Nanobody design against an actinomycete response regulator

The site posed a problem of mixed chemistry: leucines and a phenylalanine that favor burial lay among arginines, lysines and a glutamate that need water or polar partners. A binder had to cover the former without stranding the latter. The target was a response regulator transcription factor from Actinomycetes, possibly just one domain of it, and the binder was a nanobody.

Target: MEVVHLTRTELLVLRELTTGQTLAKVAGTTFTSVNTIKTHVRSIYRKLGVGSRAEAIARARELRLLK

Starting nanobody: QVQLAESGGGLVQAGGSLRLSCAASGRTSDIFDMGWFRQAPGKERDFVAGISEDGSSTYYADSVKGRFTITRDNYKNTLYLQMDSLKPEDTAVYYCKGYWFDRRRGIVEAVWGQGTLVTVSS

Computed backbone of the complex, before any changes:
Amino acid sequence: MEVVHLTRTELLVLRELTTGQTLAKVAGTTFTSVNTIKTHVRSIYRKLGVGSRAEAIARARELRLLK
Amino acid sequence: QVQLAESGGGLVQAGGSLRLSCAASGRTSDIFDMGWFRQAPGKERDFVAGISEDGSSTYYADSVKGRFTITRDNYKNTLYLQMDSLKPEDTAVYYCKGYWFDRRRGIVEAVWGQGTLVTVSS
């Protein structure tokens, strides 16, 4: 059985993805660059087995990685 | 739980300075990255400045670089924003934000203060 483990930084980024903001805005709100955010987003999607923000949020809630 | 409270806002003339404070209370050991945001009337809340947990990395919006300085005192659990060379366009409600890691649930939460008004007159 696979266990999904997100880092503290990935959890922070995931939290901000729920706001509906662009990745540029998310980068500002998470105190980093757009390129760094894109890297985290790719890692989150890979770990969750999804291909979109909507899927990532839904899967994360199923796994209790979001409220 | 973690609570954030801003103070230090007020009325200042263009070219002047203010220092904002954001006091954290509650389970403050689980706060990591913190930052300042502002919201002018009729506009979206915009990023101003951010600082890493240990204070070693800072990030600023282009509009405030060279004028604003973010610092934190982890002993006092307080975040600061020194605002110099203030302009009328800096008029906004300034909000403190922190990221809090809930160790029990394994999730990150964003925590916001109530805001403090800064008015810069010409």

All structures and binding outcomes here came from computation, and none was measured. Residues are numbered sequentially along each chain, not by an antibody scheme, and belong to the nanobody unless assigned to the target. Each trial was built on and compared with the template, the best design up to that point.

Trial 1. Y99F removed the hydroxyl from a CDR3 tyrosine that lay against target L12, E16 and F31 and hydrogen-bonded to target E16 and the T29 backbone. The variant came out about level in the prediction and was not kept. Phenylalanine preserved the packing without the hydrogen bonds, suggesting that the ring did most of the work.

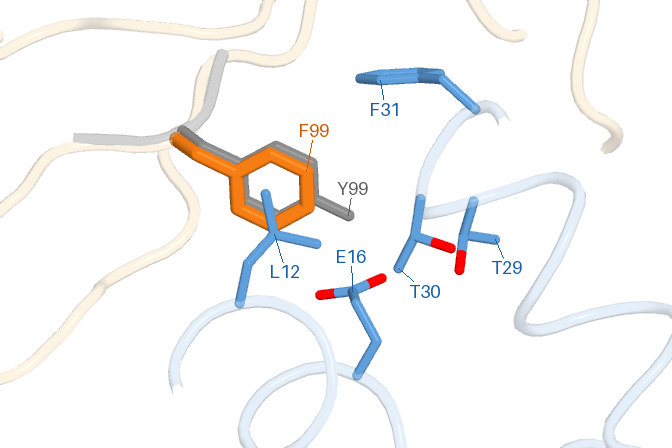
Y99F beside target L12, E16, T29 and F31, with the old side chain gray, the new one orange and target residues blue. Each close-up shows one of several predicted models, with close polar atoms joined by dashes; a bond that most other predictions lack is treated as absent in the text.

Trial 2. V108F enlarged a CDR3 valine that rested on L11 and L12 of a target helix. It came out behind in the prediction, with no dependable binding pose. Phenylalanine suits leucines chemically, so the likelier problem was room for the ring.

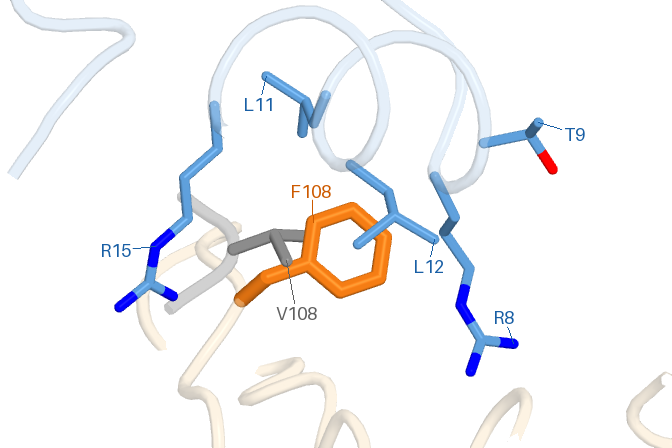
V108F with target L11, L12 and R15.

Trial 3. F32V+M34V+G106A changed CDR1 F32, which packed against target R8 and L12, along with CDR1 M34 and CDR3 G106, which only grazed target F31 and L11, respectively. The prediction put the combination behind, and its placement was uncertain. Valine's shorter reach at 32 may have left the target leucine exposed, but the mutations could not be judged separately.

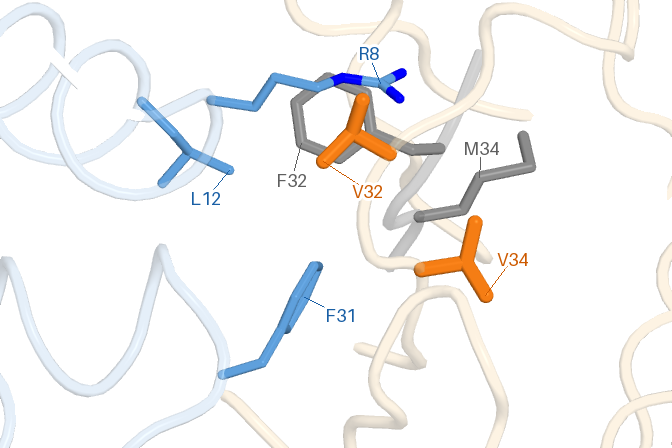
F32V and M34V near target R8, L12 and F31.

Trial 4. D33S+G35F+Y99S altered residues around target F31: D33 lay against it, G35 brushed it, and Y99 bridged it to target L12 and E16. This variant came out behind in the prediction and lacked a reliable pose. Losing the ring at 99 and adding bulk at 35 were both plausible causes.

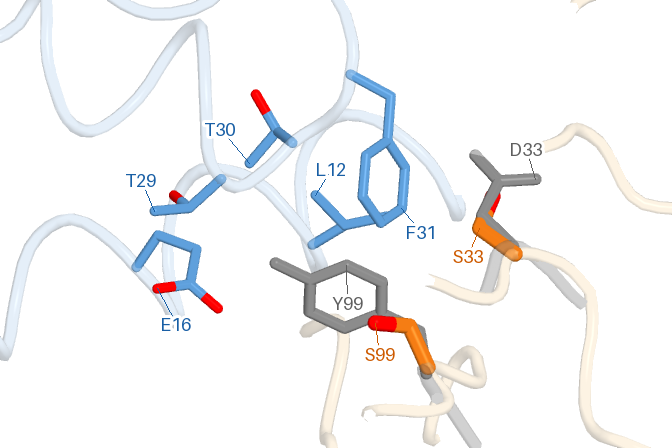
Y99S and D33S laid onto the template's pose, with target L12, E16 and F31.

Trial 5. G50D+Y99W+E109Q put a charge on a CDR2 glycine at the edge of target F31, enlarged the tyrosine over target L12, E16 and F31, and neutralized the CDR3 glutamate paired with target K67. In the prediction it fell behind, without a well-defined complex. A carboxylate beside a nonpolar ring, an oversized indole or the missing charge could each have contributed.

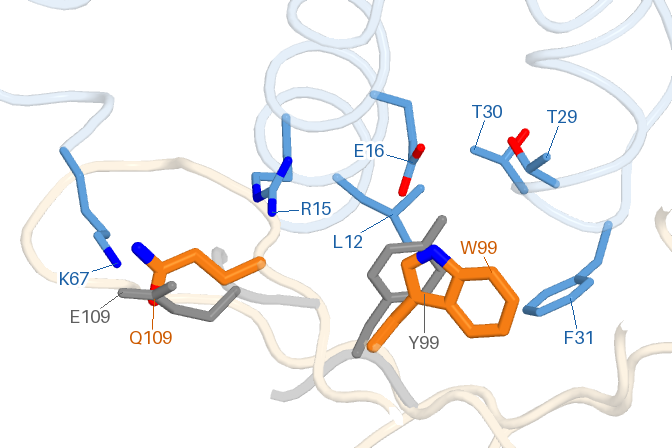
Y99W and E109Q laid onto the template's pose, with target L12, E16, F31 and K67.

Trial 6. V108I added a single methylene to the valine on target L11 and L12. The variant came out behind in the prediction and could not be placed with confidence. Since both isoleucine and phenylalanine had lost ground, valine probably already filled the available space.

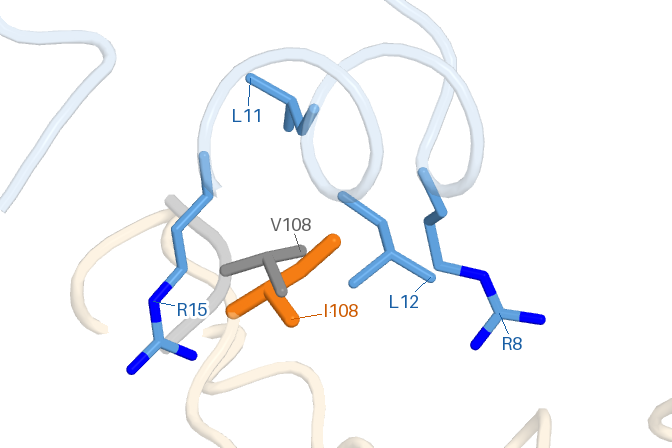
V108I with target L11 and L12.

Trial 7. Y59W replaced a CDR2 tyrosine that leaned on target F31. The prediction had it roughly even with the template, which stayed. Tryptophan kept the packing and hydrogen-bonded to the target F31 backbone. The position apparently had room for a larger ring, though the new bond brought no clear gain, perhaps because water serves that backbone equally well.

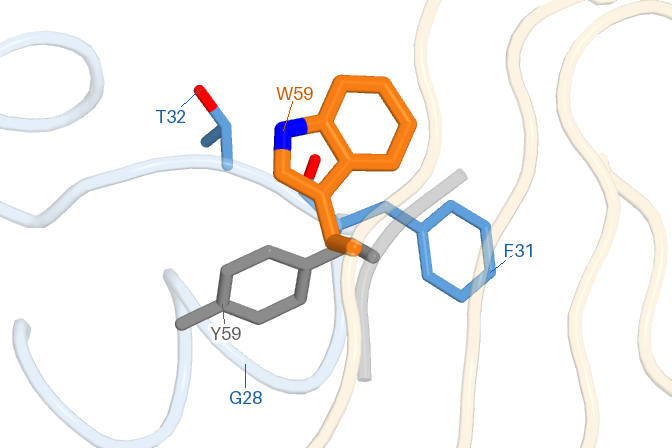
Y59W with target G28, F31 and T32.

Trial 8. G35D gave a charged side chain to the CDR1 glycine that just reached target F31. It came out behind in the prediction, and no trustworthy pose emerged. The absence of a side chain probably left space for the target's ring, which aspartate would crowd with a poorly solvated charge.

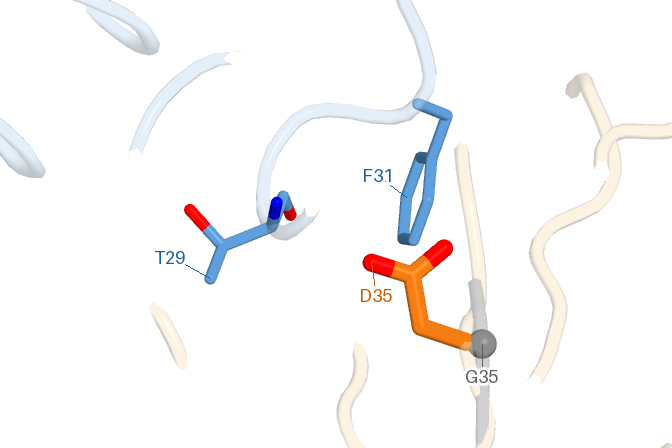
G35D laid onto the template's pose, with target T29 and F31.

Trial 9. A110P changed a CDR3 alanine in marginal contact with target R15 and E16. It came out ahead in the prediction and became the template. Proline packed against target R15, and E109 switched its salt bridge from target K67 to that arginine. K97 also gained a hydrogen bond to target T29, and I107 reached target L66. Because proline restricts the backbone, it may have set this end of CDR3 in a shape that served several neighbors at once.

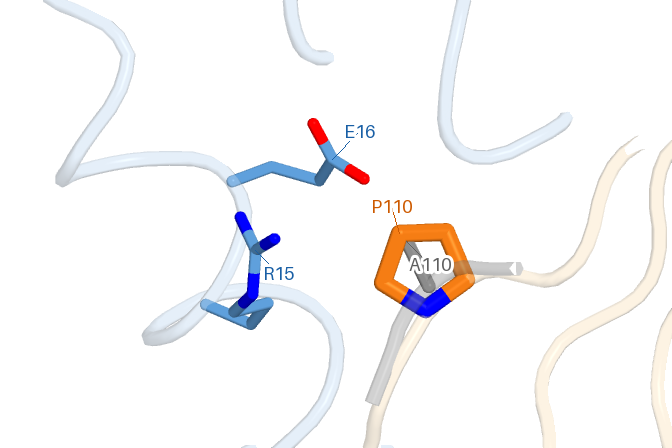
A110P with target R15 and E16.

Trial 10. D33Y+Y99T+V108I replaced the aspartate on target F31, the tyrosine spanning target L12, E16, T30 and F31, and the valine on target L11 and L12. The prediction left it far behind, with no credible pose. V108I had already been unfavorable alone, and threonine probably could not cover the surface that a ring at 99 had.

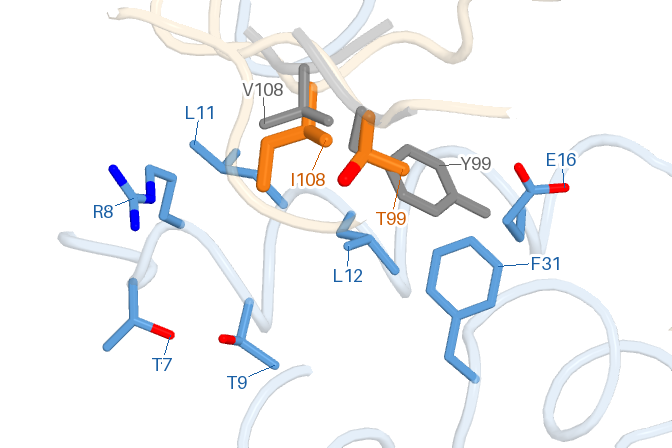
Y99T and V108I laid onto the template's pose, with target L11, L12, E16 and F31.

Trial 11. F32H+E53D+F101I altered the surroundings of target R8. F32 packed against it and target L12, CDR2 E53 formed a salt bridge with it, and CDR3 F101 lay alongside. The variant came out behind in the prediction, its docking unresolved. Arginine packs well on aromatic faces, so the more polar histidine and nonaromatic isoleucine may have been poorer partners, although the shortened acid could also have mattered.

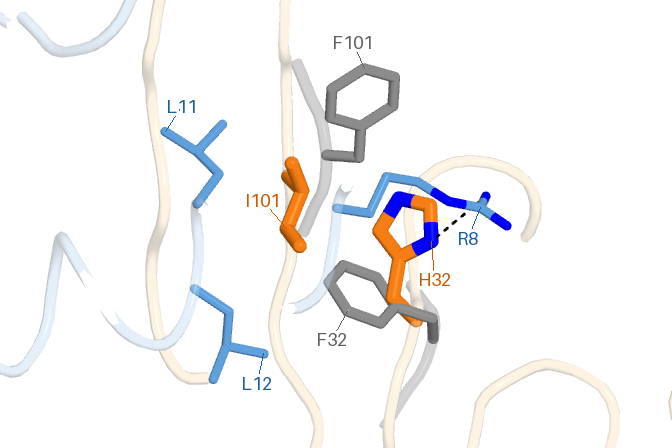
F101I and F32H with target R8, L11 and L12.

Trial 12. D33G+Y59F+G106P removed a side chain touching target F31, took the hydroxyl from the tyrosine on target F31 and T32, and constrained a glycine skirting target L11. It ended far behind in the prediction, without a settled pose. Loosening CDR1 or forcing proline into a CDR3 turn may have distorted a loop, but no contacts were available to show this.

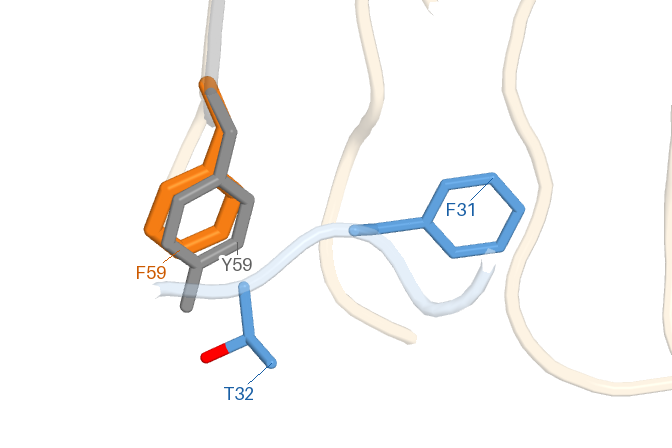
Y59F laid onto the template's pose, with target F31 and T32.

Trial 13. F101Y added a hydroxyl to the ring lying against target R8. The prediction was essentially unchanged, and the template stayed. Tyrosine held that contact and reached target L11, while Y99 lost its contact with target T30. Either ring seemed adequate beside the arginine.

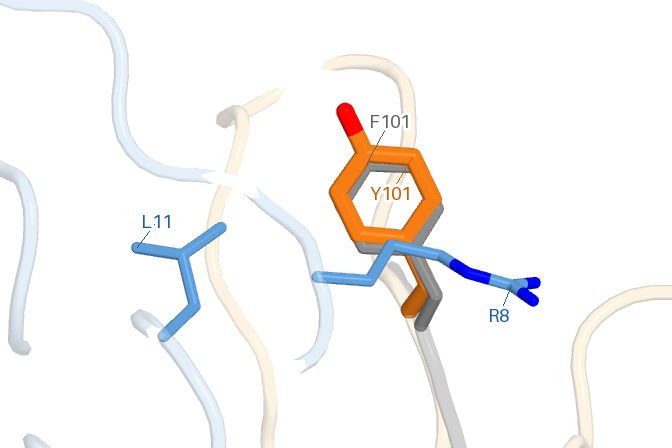
F101Y with target R8 and L11.

Trial 14. D33P+Y99F+F101Y replaced the aspartate on target F31, the tyrosine hydrogen-bonded to target E16 and T29, and the phenylalanine on target R8. Together they came out far ahead in the prediction and formed the new template. P33 packed against target F31, F99 against target L12, E16 and F31, and Y101 against target R8. D30 took over from E53 as that arginine's salt-bridge partner, and I107 gained contact with target K67. The hydrogen bonds from position 99 disappeared, as did one from K97 to target T29 and the salt bridge between framework E44 and target K25.

Each aromatic swap had been neutral alone, which pointed toward D33P: proline would remove a charge from beside a nonpolar ring and stiffen CDR1. It was never tested alone, however, so the gain belonged to the combination.

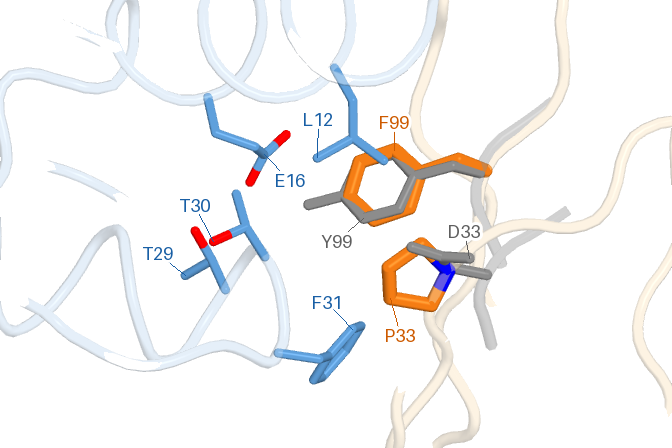
Y99F and D33P with target L12, E16, T29 and F31.

Trial 15. G35F placed a ring on the glycine bordering target F31. This came out far behind in the prediction, with no convincing pose. Charged and nonpolar side chains had now both been unfavorable here, which suggested a lack of space.

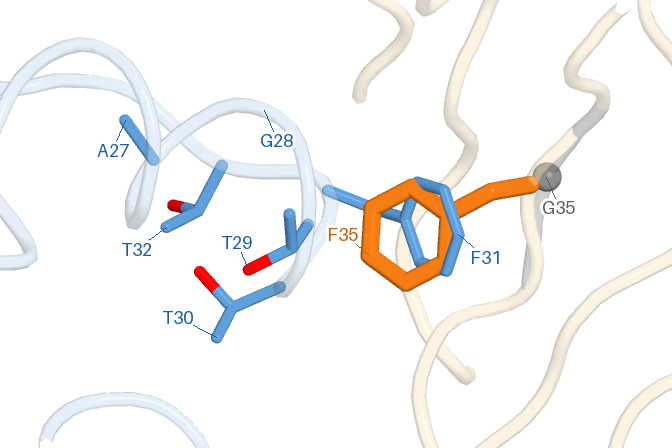
G35F laid onto the template's pose, with target T29, T30 and F31.

Trial 16. P33Y+M34W+K97T enlarged the proline on target F31 and the methionine that grazed it. It also shortened CDR3 K97, which paired with target E16, hydrogen-bonded to the target T29 backbone and lay against target F31. The variant fell far behind in the prediction and had no reliable placement. Threonine could supply neither lysine's charge nor its reach, but crowding in CDR1 was an equally possible cause.

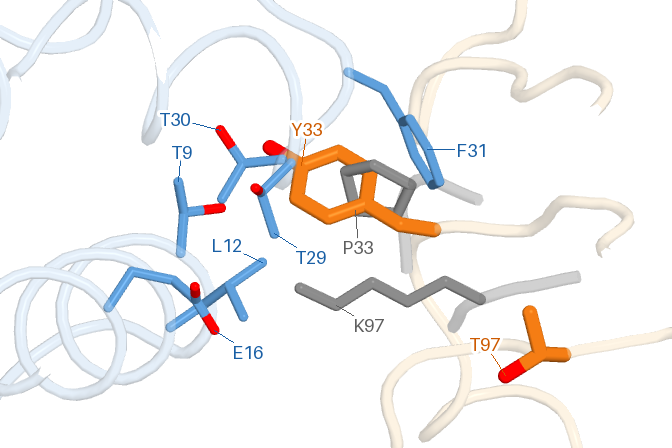
P33Y and K97T with target E16, T29 and F31.

Trial 17. I107V trimmed a methylene from the CDR3 isoleucine lying across L65, L66 and K67 at the target's C-terminus. The prediction placed it far behind. Valine still touched both target leucines but no longer reached K67. The extra length probably completed the packing, although that small loss hardly explained so large a drop.

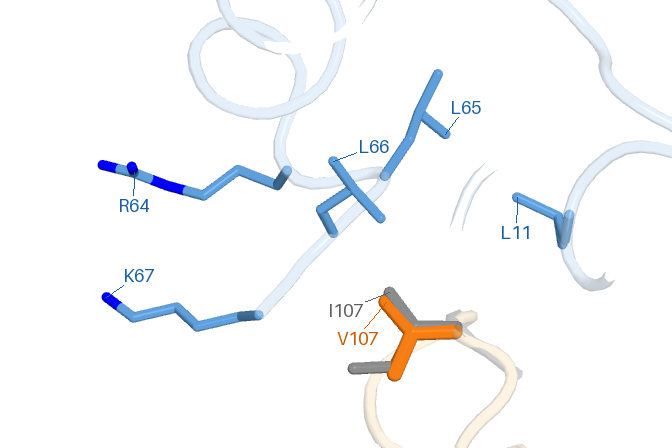
I107V with target L65, L66 and K67.

Trial 18. P110A returned the proline on target R15 to alanine. It came out far behind in the prediction. Alanine only skimmed target R15 and E16, D30 lost its salt bridge to target R8, and K97 lost its contacts with the target T29 backbone and F31. Such distant effects supported the idea that the proline helped seat the whole binder.

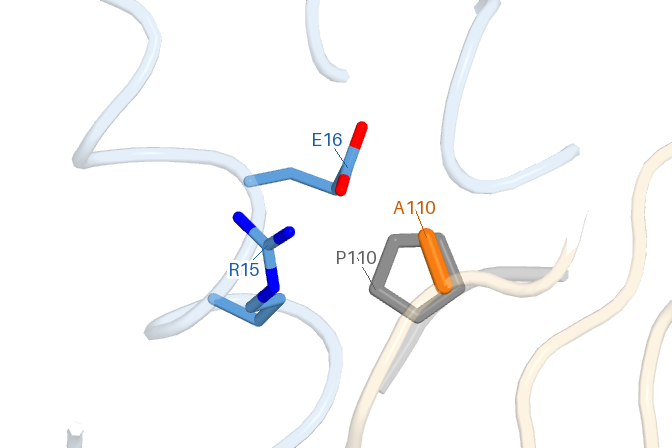
P110A with target R15 and E16.

Trial 19. D30E+F32M+R103Q lengthened the CDR1 acid paired with target R8, replaced the ring on target R8 and L12, and removed a CDR3 positive charge near that same arginine. The result was about level in the prediction and was not carried forward. E30 kept the salt bridge and added packing, M32 made only slight contact, and Q103 had no consistent partner, while F99 reached target T30. Relief of charge repulsion may have offset the lost ring, or none of the changes mattered much.

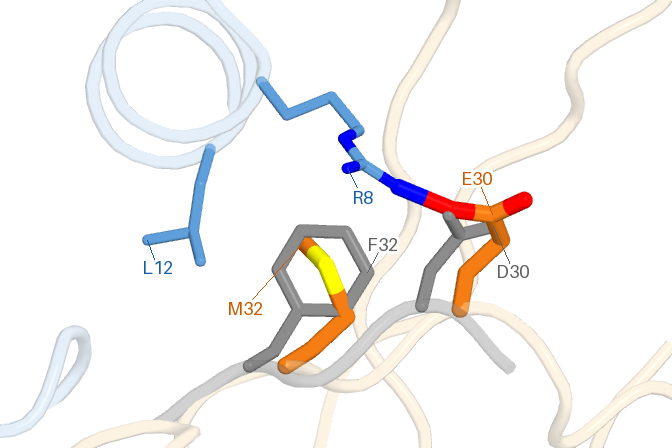
F32M and D30E with target R8 and L12.

The best design was the template from trial 14, carrying D33P+Y99F+F101Y+A110P. It came out far ahead of the starting nanobody in the prediction, with a confidently modelled interface.

Final nanobody: QVQLAESGGGLVQAGGSLRLSCAASGRTSDIFPMGWFRQAPGKERDFVAGISEDGSSTYYADSVKGRFTITRDNYKNTLYLQMDSLKPEDTAVYYCKGFWYDRRRGIVEPVWGQGTLVTVSS

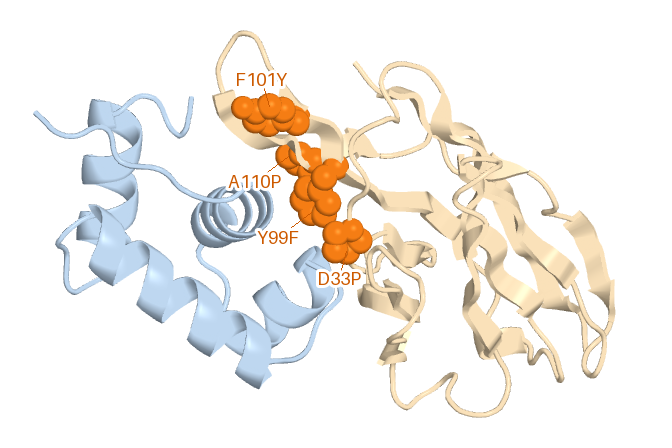
The final complex, with the target pale blue, the nanobody pale orange and side chains that differ from the start as orange spheres.

The predictions favored a closely fitted, largely nonpolar surround for target F31, built from P33, framework F37 and F47, and aromatic residues at 59 and 99. Position 99 needed no hydroxyl, and 35 did best as glycine. They also favored valine at 108 against target L11 and L12, isoleucine at 107 along target L65 to K67, and, with especially direct evidence, proline at 110 against target R15.

In the favored model, K97 paired with target E16, E109 with target R15, and D30 with target R8, which was also flanked by rings at 32 and 101. These charge pairs were never tested by single mutations, and some salt bridges shifted or vanished as designs improved. The predictions argued against side chains at 35, extra bulk at 108, shortening 107 and losing the proline at 110. Less firmly, because the evidence came from combinations, they disfavored small polar residues at 99.